Scientist: The surface this nanobody covers is mostly loops, with a few helix and strand residues and a proline-rich stretch near the C-terminus. It belongs to a rhodanese-like domain-containing protein.

The target sequence is: MIRTIDRAALEAGLDAGTVIVIDALPESYYLQQHLPGAINLVADDVADRAGQLLPDKSAQIVTYCSNASCQNSSQVAAQLERLGYRNVSKYAAGIQDWTDAGLPTQSGTVPVRSNSPGSSPTP

The starting binder is: EVQLVESGGGLVQPGGSLRLSCAASGFTISYYIMSWVRQAPGKGLEWIGRILRSGKTEYNPSLKSLVTISRDNSKNTLYLQMNSLRAEDTATYYCATQYAAGGLINFLYWGQGTTVTVSS

Computed backbone of the complex, before any changes:
Amino acid sequence: MIRTIDRAALEAGLDAGTVIVIDALPESYYLQQHLPGAINLVADDVADRAGQLLPDKSAQIVTYCSNASCQNSSQVAAQLERLGYRNVSKYAAGIQDWTDAGLPTQSGTVPVRSNSPGSSPTP
Amino acid sequence: EVQLVESGGGLVQPGGSLRLSCAASGFTISYYIMSWVRQAPGKGLEWIGRILRSGKTEYNPSLKSLVTISRDNSKNTLYLQMNSLRAEDTATYYCATQYAAGGLINFLYWGQGTTVTVSS
């Protein structure tokens, strides 16, 4: 059973830096609007990308999608749990609840994991 | 495109002060945890401190008395004020984004770095 988190708890976690937020919607939706700081990860990509994006399996991870009717966040959360992520919740009310409350969103790409200064990334 | 560009480095005398800037584009820094990290020649990375979304700052205890982190959201710019500089503060200084704190460094993107040399 995937645990849930409400808007107030999610906002407090974001402000304190204690949660990692996953936007489970397709990239086209993510680019138009997402929660600030959210990482885009769709269910089809979890097996391939979770280890790079989320190297700490003990981290508090919150998944979301559009609203209480969408399944994307539950699918991503379940797959993360199968991979050994121990602290996964969903923000079931989704981005619709967030925007209805007047909270800020961001659009476009966000910082993606890049190599640390000790590495030499090539284009 | 996401970009972090540090500036303000250079040569400074021991005991001096210096303010580094990190100009961000392609994202809004106030929505992220922002950190400063440095690397002295031949050494590993040393975390200096961070500013949370709330504006609260956290510092490496060994550096806390020497540094202050701030940001100017209207300029989308992060700052590092350094005081009472010593030769051992010679390093390349980087800003970086984080997606969480919690005792591990969870960096998403790093800047290019700016070099500070403390020498008499």

Colleague: Every structure and binding effect we discuss is computed, and none is measured. Numbering runs sequentially along each chain, with no antibody scheme. Each step puts substitutions into the parent, the best binder so far, and is compared with it.

Scientist: In the binder's CDR3, A100 rests against target I20, and L108 shares a backbone hydrogen bond with target R113. Would A100Y with L108A hurt the binder's grip?

Colleague: Yes, it would greatly weaken predicted binding. No reliable bound arrangement emerges, so contacts can't explain the loss, and neither substitution can be singled out.

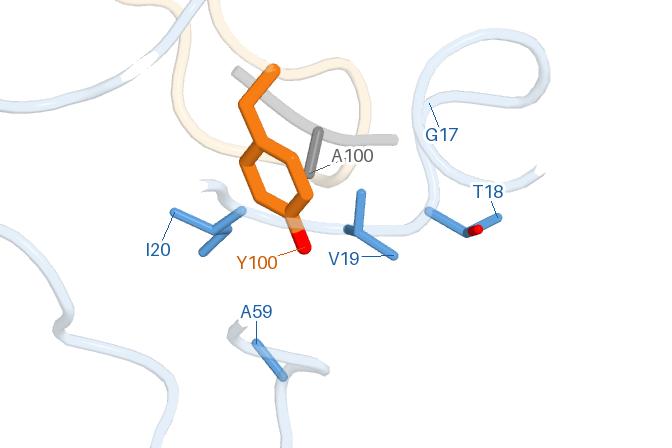
A100Y is shown with the old side chain gray, the new one orange and target G17, T18, V19, I20 and A59 blue. The close-ups each come from a single predicted structure, whose polar contacts are dashed; the description keeps to bonds found in a majority of the models.

Scientist: Binder A101 hydrogen-bonds to target G17, backbone to backbone, as binder L108 does to target R113. After A101Y and L108D, does it bind more or less avidly?

Colleague: Far less avidly, the prediction suggests, and its placement is uncertain. The added bulk or the new charge might disturb those backbone pairings.

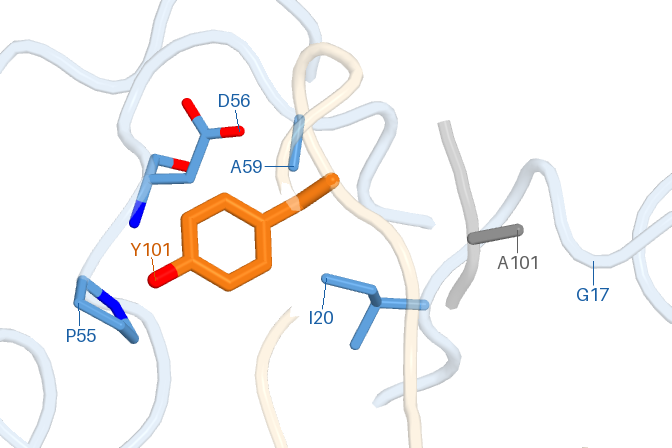
A101Y is laid onto the parent's pose near target G17, I20, P55 and D56.

Scientist: In CDR1, Y32 lies against target G37 and V110. Could Y32W cost the binder some grip?

Colleague: Yes, the modelled grip loosens, and there is no dependable pose to inspect. Perhaps the larger ring fits poorly in this parent.

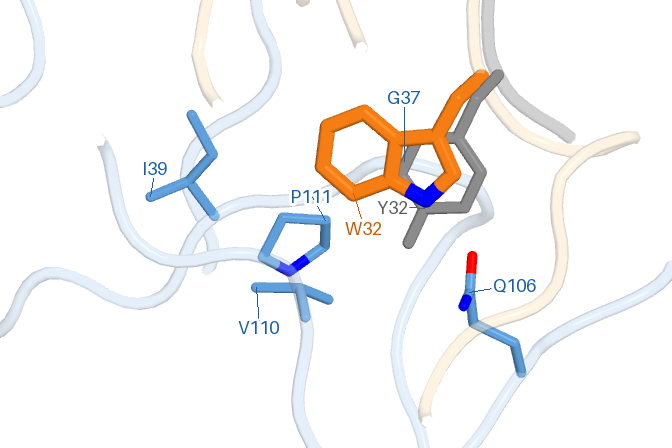
Y32W appears with target G37, I39, V110 and P111.

Scientist: How's binding affected by pairing Y32W with A100Y, changing the side chains that meet target G37, V110 and I20?

Colleague: Very negatively, by prediction. Both substitutions add bulk, but the geometry is too uncertain to show any crowding.

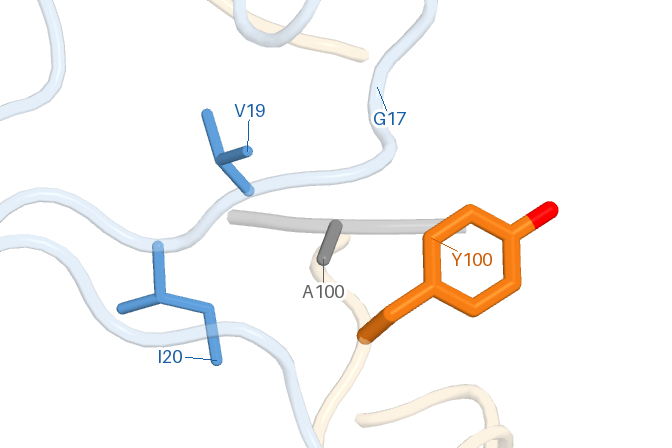
A100Y is overlaid on the parent's pose beside target G17, V19 and I20.

Scientist: Y32W with L108A alters the residues contacting target G37, V110 and R113. Does that variant lose affinity?

Colleague: Yes, much of the predicted affinity is lost, with no trustworthy pose. It fares worse than Y32W alone, suggesting that the side chain of binder 108 matters as well as its backbone.

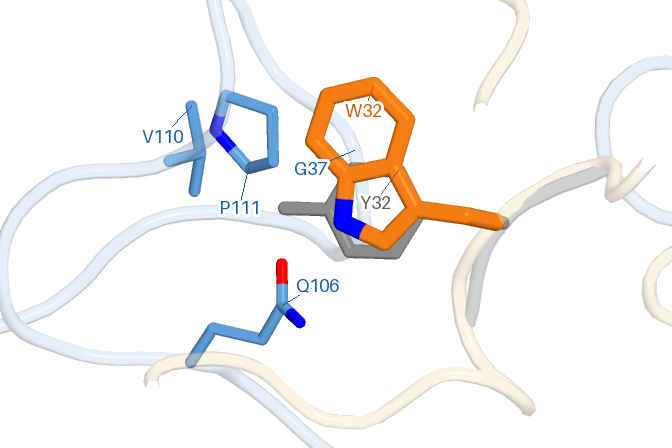
Y32W is drawn beside target G37, Q106, V110 and P111.

Scientist: Binder Y31 leans on target P36 and P104, and binder A100 on target I20. Would Y31T with A100G hurt the grip?

Colleague: Yes, computed binding would weaken sharply. The complex is unresolved, though both substitutions remove nonpolar surface, and glycine may make CDR3 floppier.

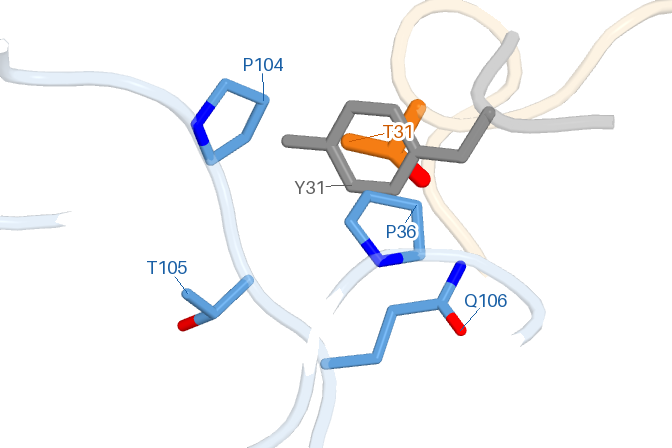
Y31T is shown near target P36, P104 and Q106.

Scientist: Y31L and Y32I replace both CDR1 tyrosines, which cover target P36, P104, G37 and V110. Does the binder then hold on more or less avidly?

Colleague: Much less avidly, it seems from the computation, and without a convincing pose. Branched side chains may be poor substitutes for flat rings against proline and glycine.

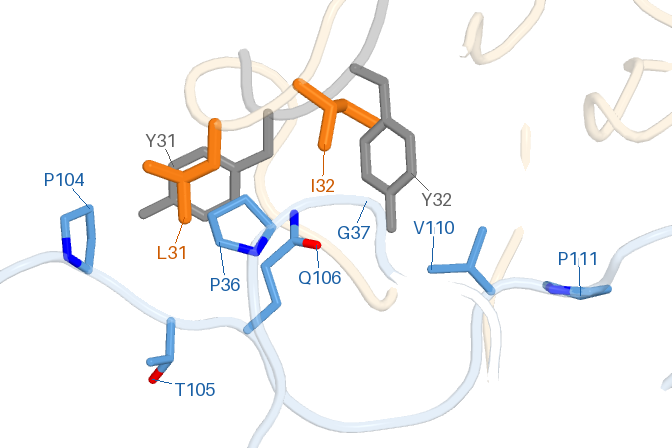
Y31L and Y32I appear with target P36, G37, P104 and V110.

Scientist: In CDR3, T97 has no lasting target contact, while L108 bonds to the backbone of target R113. Could T97F with L108W cost some grip?

Colleague: Yes, the predicted grip loosens severely. Two large rings might crowd the base of the loop, but no reliable structure supports that guess.

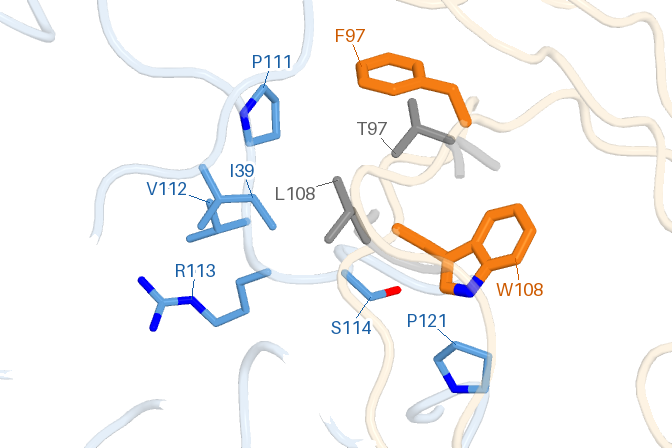
L108W and T97F are drawn with target I39, P111, V112 and R113.

Scientist: How's binding affected by Y31P alone, removing the ring that meets target P36 and P104?

Colleague: Negatively, in the model, and the new contacts can't be assigned. Proline offers less surface and restricts the backbone, and either could matter.

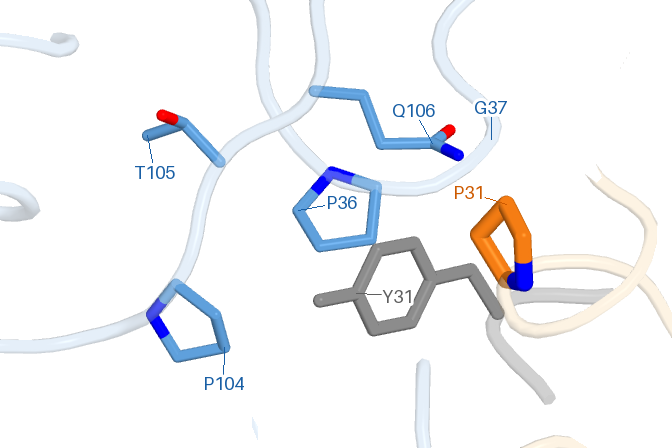
Y31P is shown beside target P36, G37 and P104.

Scientist: In CDR2, R53 touches target L14 and forms a salt bridge with target D15. Binder G102 has no regular partner. Does R53E with G102D lose affinity?

Colleague: Yes, the expected loss is large, and no clear pose remains. Glutamate could repel target D15, although G102D might also distort CDR3.

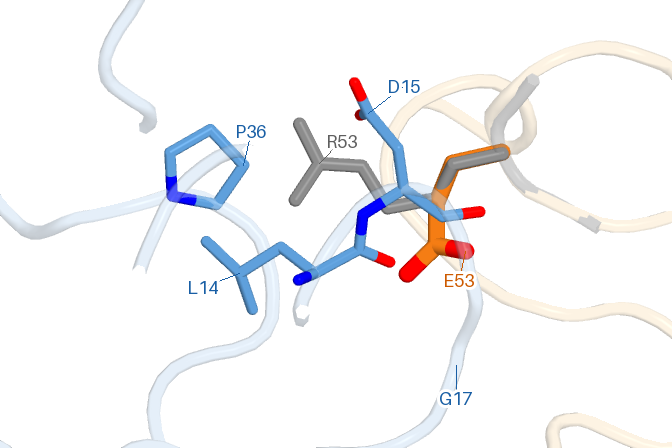
R53E is laid onto the parent's pose near target L14, D15 and P36.

Scientist: Y31W enlarges the ring lying against target P36 and P104. Would it hurt the grip?

Colleague: Yes, it would weaken modelled binding, leaving the placement unsettled. Since proline also loses here, tyrosine's particular shape may matter. The starting design is still the parent.

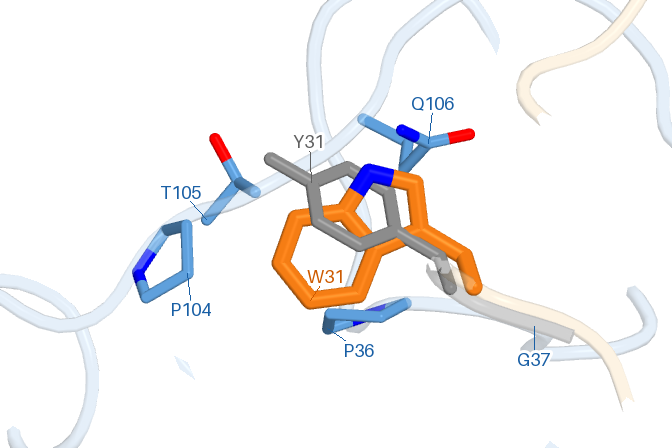
Y31W appears near target P36, P104 and Q106.

Scientist: In CDR3, Y99 sits against target I20 and I39 and hydrogen-bonds to the backbone of target L53. Binder L108 pairs with target R113. After Y99L and L108G, is binding more or less avid?

Colleague: Less avid, by prediction. Binder L99 keeps both isoleucine contacts but lacks the hydrogen bond. Binder G108 pairs with the backbone of target S114 instead, and binder I105 reaches target D56. The lost bond or the missing side chain at 108 could be responsible; this step doesn't separate them.

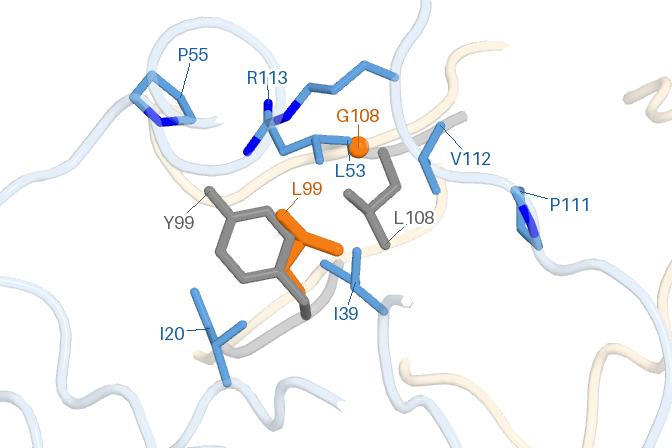
Y99L and L108G are shown with target I20, I39, L53 and R113.

Scientist: Now take Y32W with Y99L, replacing one tyrosine at target G37 and V110 and another at target I20, I39 and L53. Could that cost some grip?

Colleague: No, the predicted grip tightens, and this becomes the parent. Binder W32 keeps the old contacts and adds target I39 and P111, while binder L99 still meets both isoleucines. Binder R53 trades its salt bridge for a hydrogen bond to the backbone of target L14, and binder Y31 leaves target P104.

Y32W alone loses, so its effect appears to depend on position 99. Both new residues touch target I39, and the smaller leucine may make room for the tryptophan.

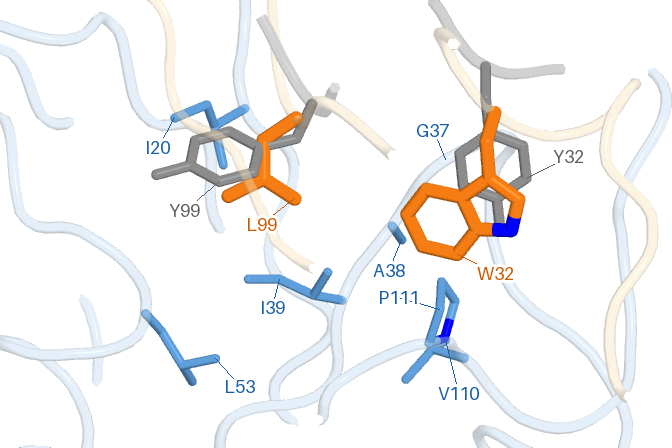
Y99L and Y32W appear with target I20, G37, I39, V110 and P111.

Scientist: In this parent, binder A100 still contacts target I20. Does the A100Y variant lose affinity?

Colleague: No, computed affinity is roughly preserved. The tyrosine adds target T18 and A59. Binder R53 moves its hydrogen bond from target L14 to P36, and binder S54 engages target D15, but framework residues L45 and Y94 leave target P117. Gains and losses may cancel, and the parent stays.

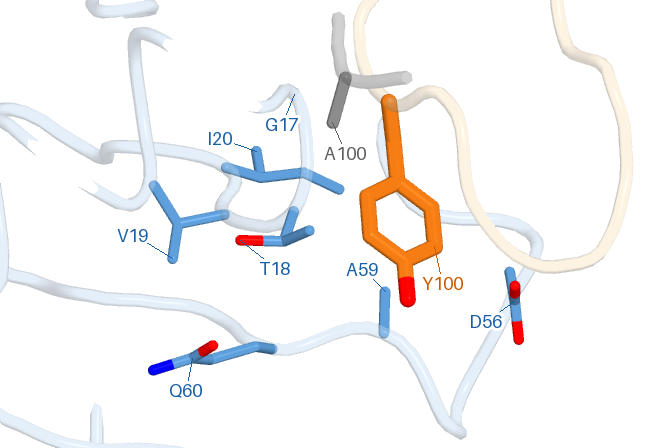
A100Y is drawn among target T18, V19, I20 and A59.

Scientist: The parent's L108 now lies against target V112 and P111, and its A100 against target I20. How's binding affected by A100Y with L108F?

Colleague: Positively, the model says, and both are carried forward. Binder Y100 covers target T18, V19, I20 and A59, while binder F108 reaches target I39, L53 and V112. As A100Y alone is about neutral, phenylalanine appears to supply the gain, at least alongside Y100. Its ring probably bridges the hydrophobic patch around target I39 and the C-terminal stretch.

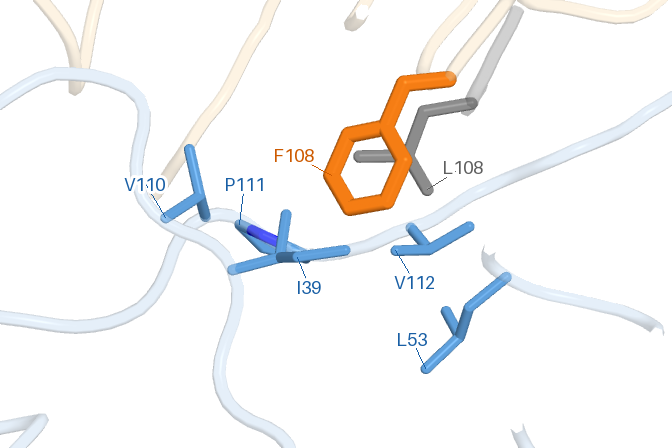
L108F is shown with target I39, L53, P111 and V112.

Scientist: Binder S54 now nestles against target D15, their backbones hydrogen-bonded. Does the S54R variant lose affinity?

Colleague: Yes, predicted affinity falls steeply. Arginine forms salt bridges with target E11 and D15, but the backbone bond disappears. Binder I33 also loses target G17, and binder R53 loses target L14 and P36. The long side chain seems to disrupt a close fit, and exposed salt bridges often repay little because water competes for the charges.

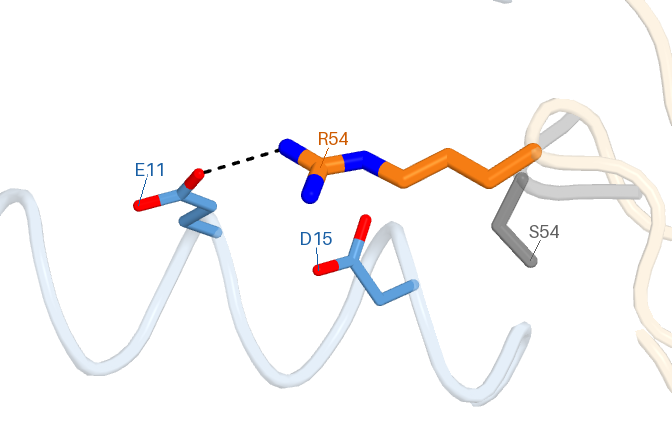
S54R appears beside target E11 and D15, with the old binder laid onto the new pose.

Scientist: In CDR3, F107 makes no consistent contact with the target. Would F107L hurt the grip?

Colleague: No, it would improve it, by prediction, giving a new parent. The backbone of binder L107 hydrogen-bonds to target R113, and binder N106 gains a hydrogen bond to target D56. Neither involves the leucine side chain, so the benefit is probably indirect, perhaps from letting the loop settle differently.

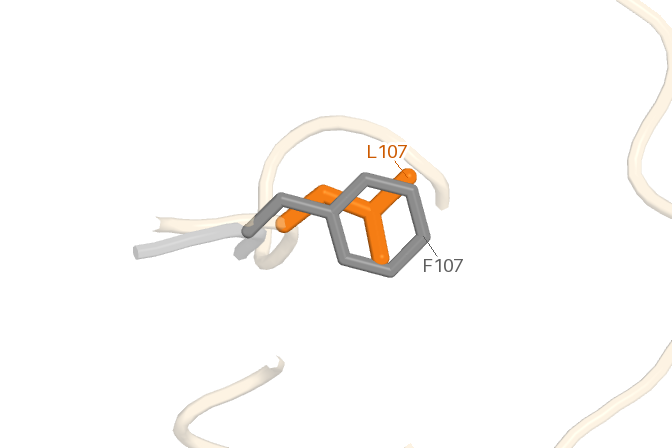
F107L is shown with no target residue near enough to draw.

Scientist: Binder L52 touches target A16. Binder F108 contacts target I39, L53 and P111 through R113, and pairs with the backbone of target S114. After L52F and F108G, is binding more or less avid?

Colleague: Far less avid, in the model. Binder F52 adds target G17, and binder T97 picks up target P111, but G108 only grazes target P111 through R113. Binder S54 loses target D15, and binder N106 loses its bond to target D56. Removing the bridging ring is the likeliest cause, though L52F may contribute.

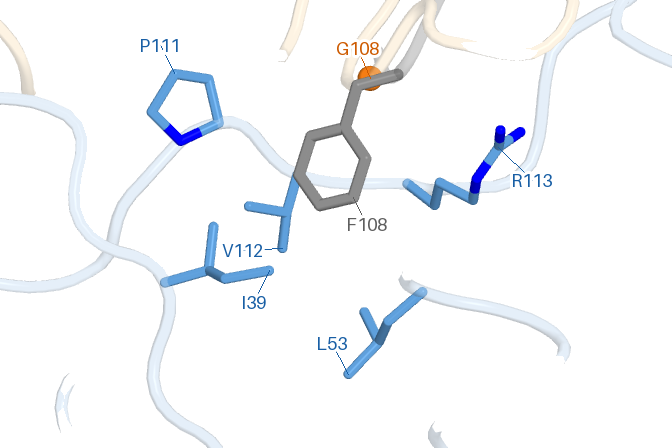
F108G is drawn with target I39, L53, P111, V112 and R113.

Scientist: Which design comes out best overall?

Colleague: The one carrying Y32W, Y99L, A100Y, F107L and L108F. It is predicted to bind far better than the start, with moderate confidence in the modelled interface.

Its sequence is: EVQLVESGGGLVQPGGSLRLSCAASGFTISYWIMSWVRQAPGKGLEWIGRILRSGKTEYNPSLKSLVTISRDNSKNTLYLQMNSLRAEDTATYYCATQLYAGGLINLFYWGQGTTVTVSS

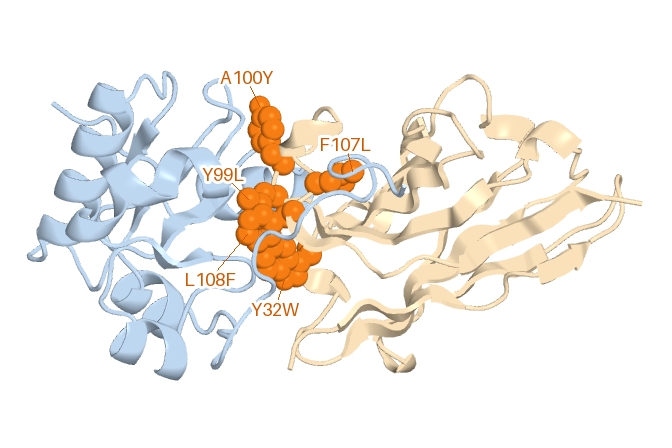
The whole final complex shows the target pale blue, the binder pale orange and the side chains that differ from the start as orange spheres.

Scientist: So what does this target want from a binder?

Colleague: The predictions favor hydrophobic cover over target I20, I39, L53 and the stretch around P111. On the binder, that means tryptophan at 32 paired with leucine at 99, and phenylalanine at 108. Tyrosine at 100 is tolerated once that pair is present, and leucine beats phenylalanine at 107.

They also favor keeping binder Y31 against target P36, binder R53 beside target L14, and a small serine at 54 close to target D15. Backbone hydrogen bonds from binder 54, 101, 107, 108 and 110 complete the modelled interface.

They argue against proline or tryptophan at binder 31 and arginine at 54. Less certainly, because these come only in paired substitutions, they discourage acidic residues at 53 and 102, and a tiny, acidic or oversized side chain at 108.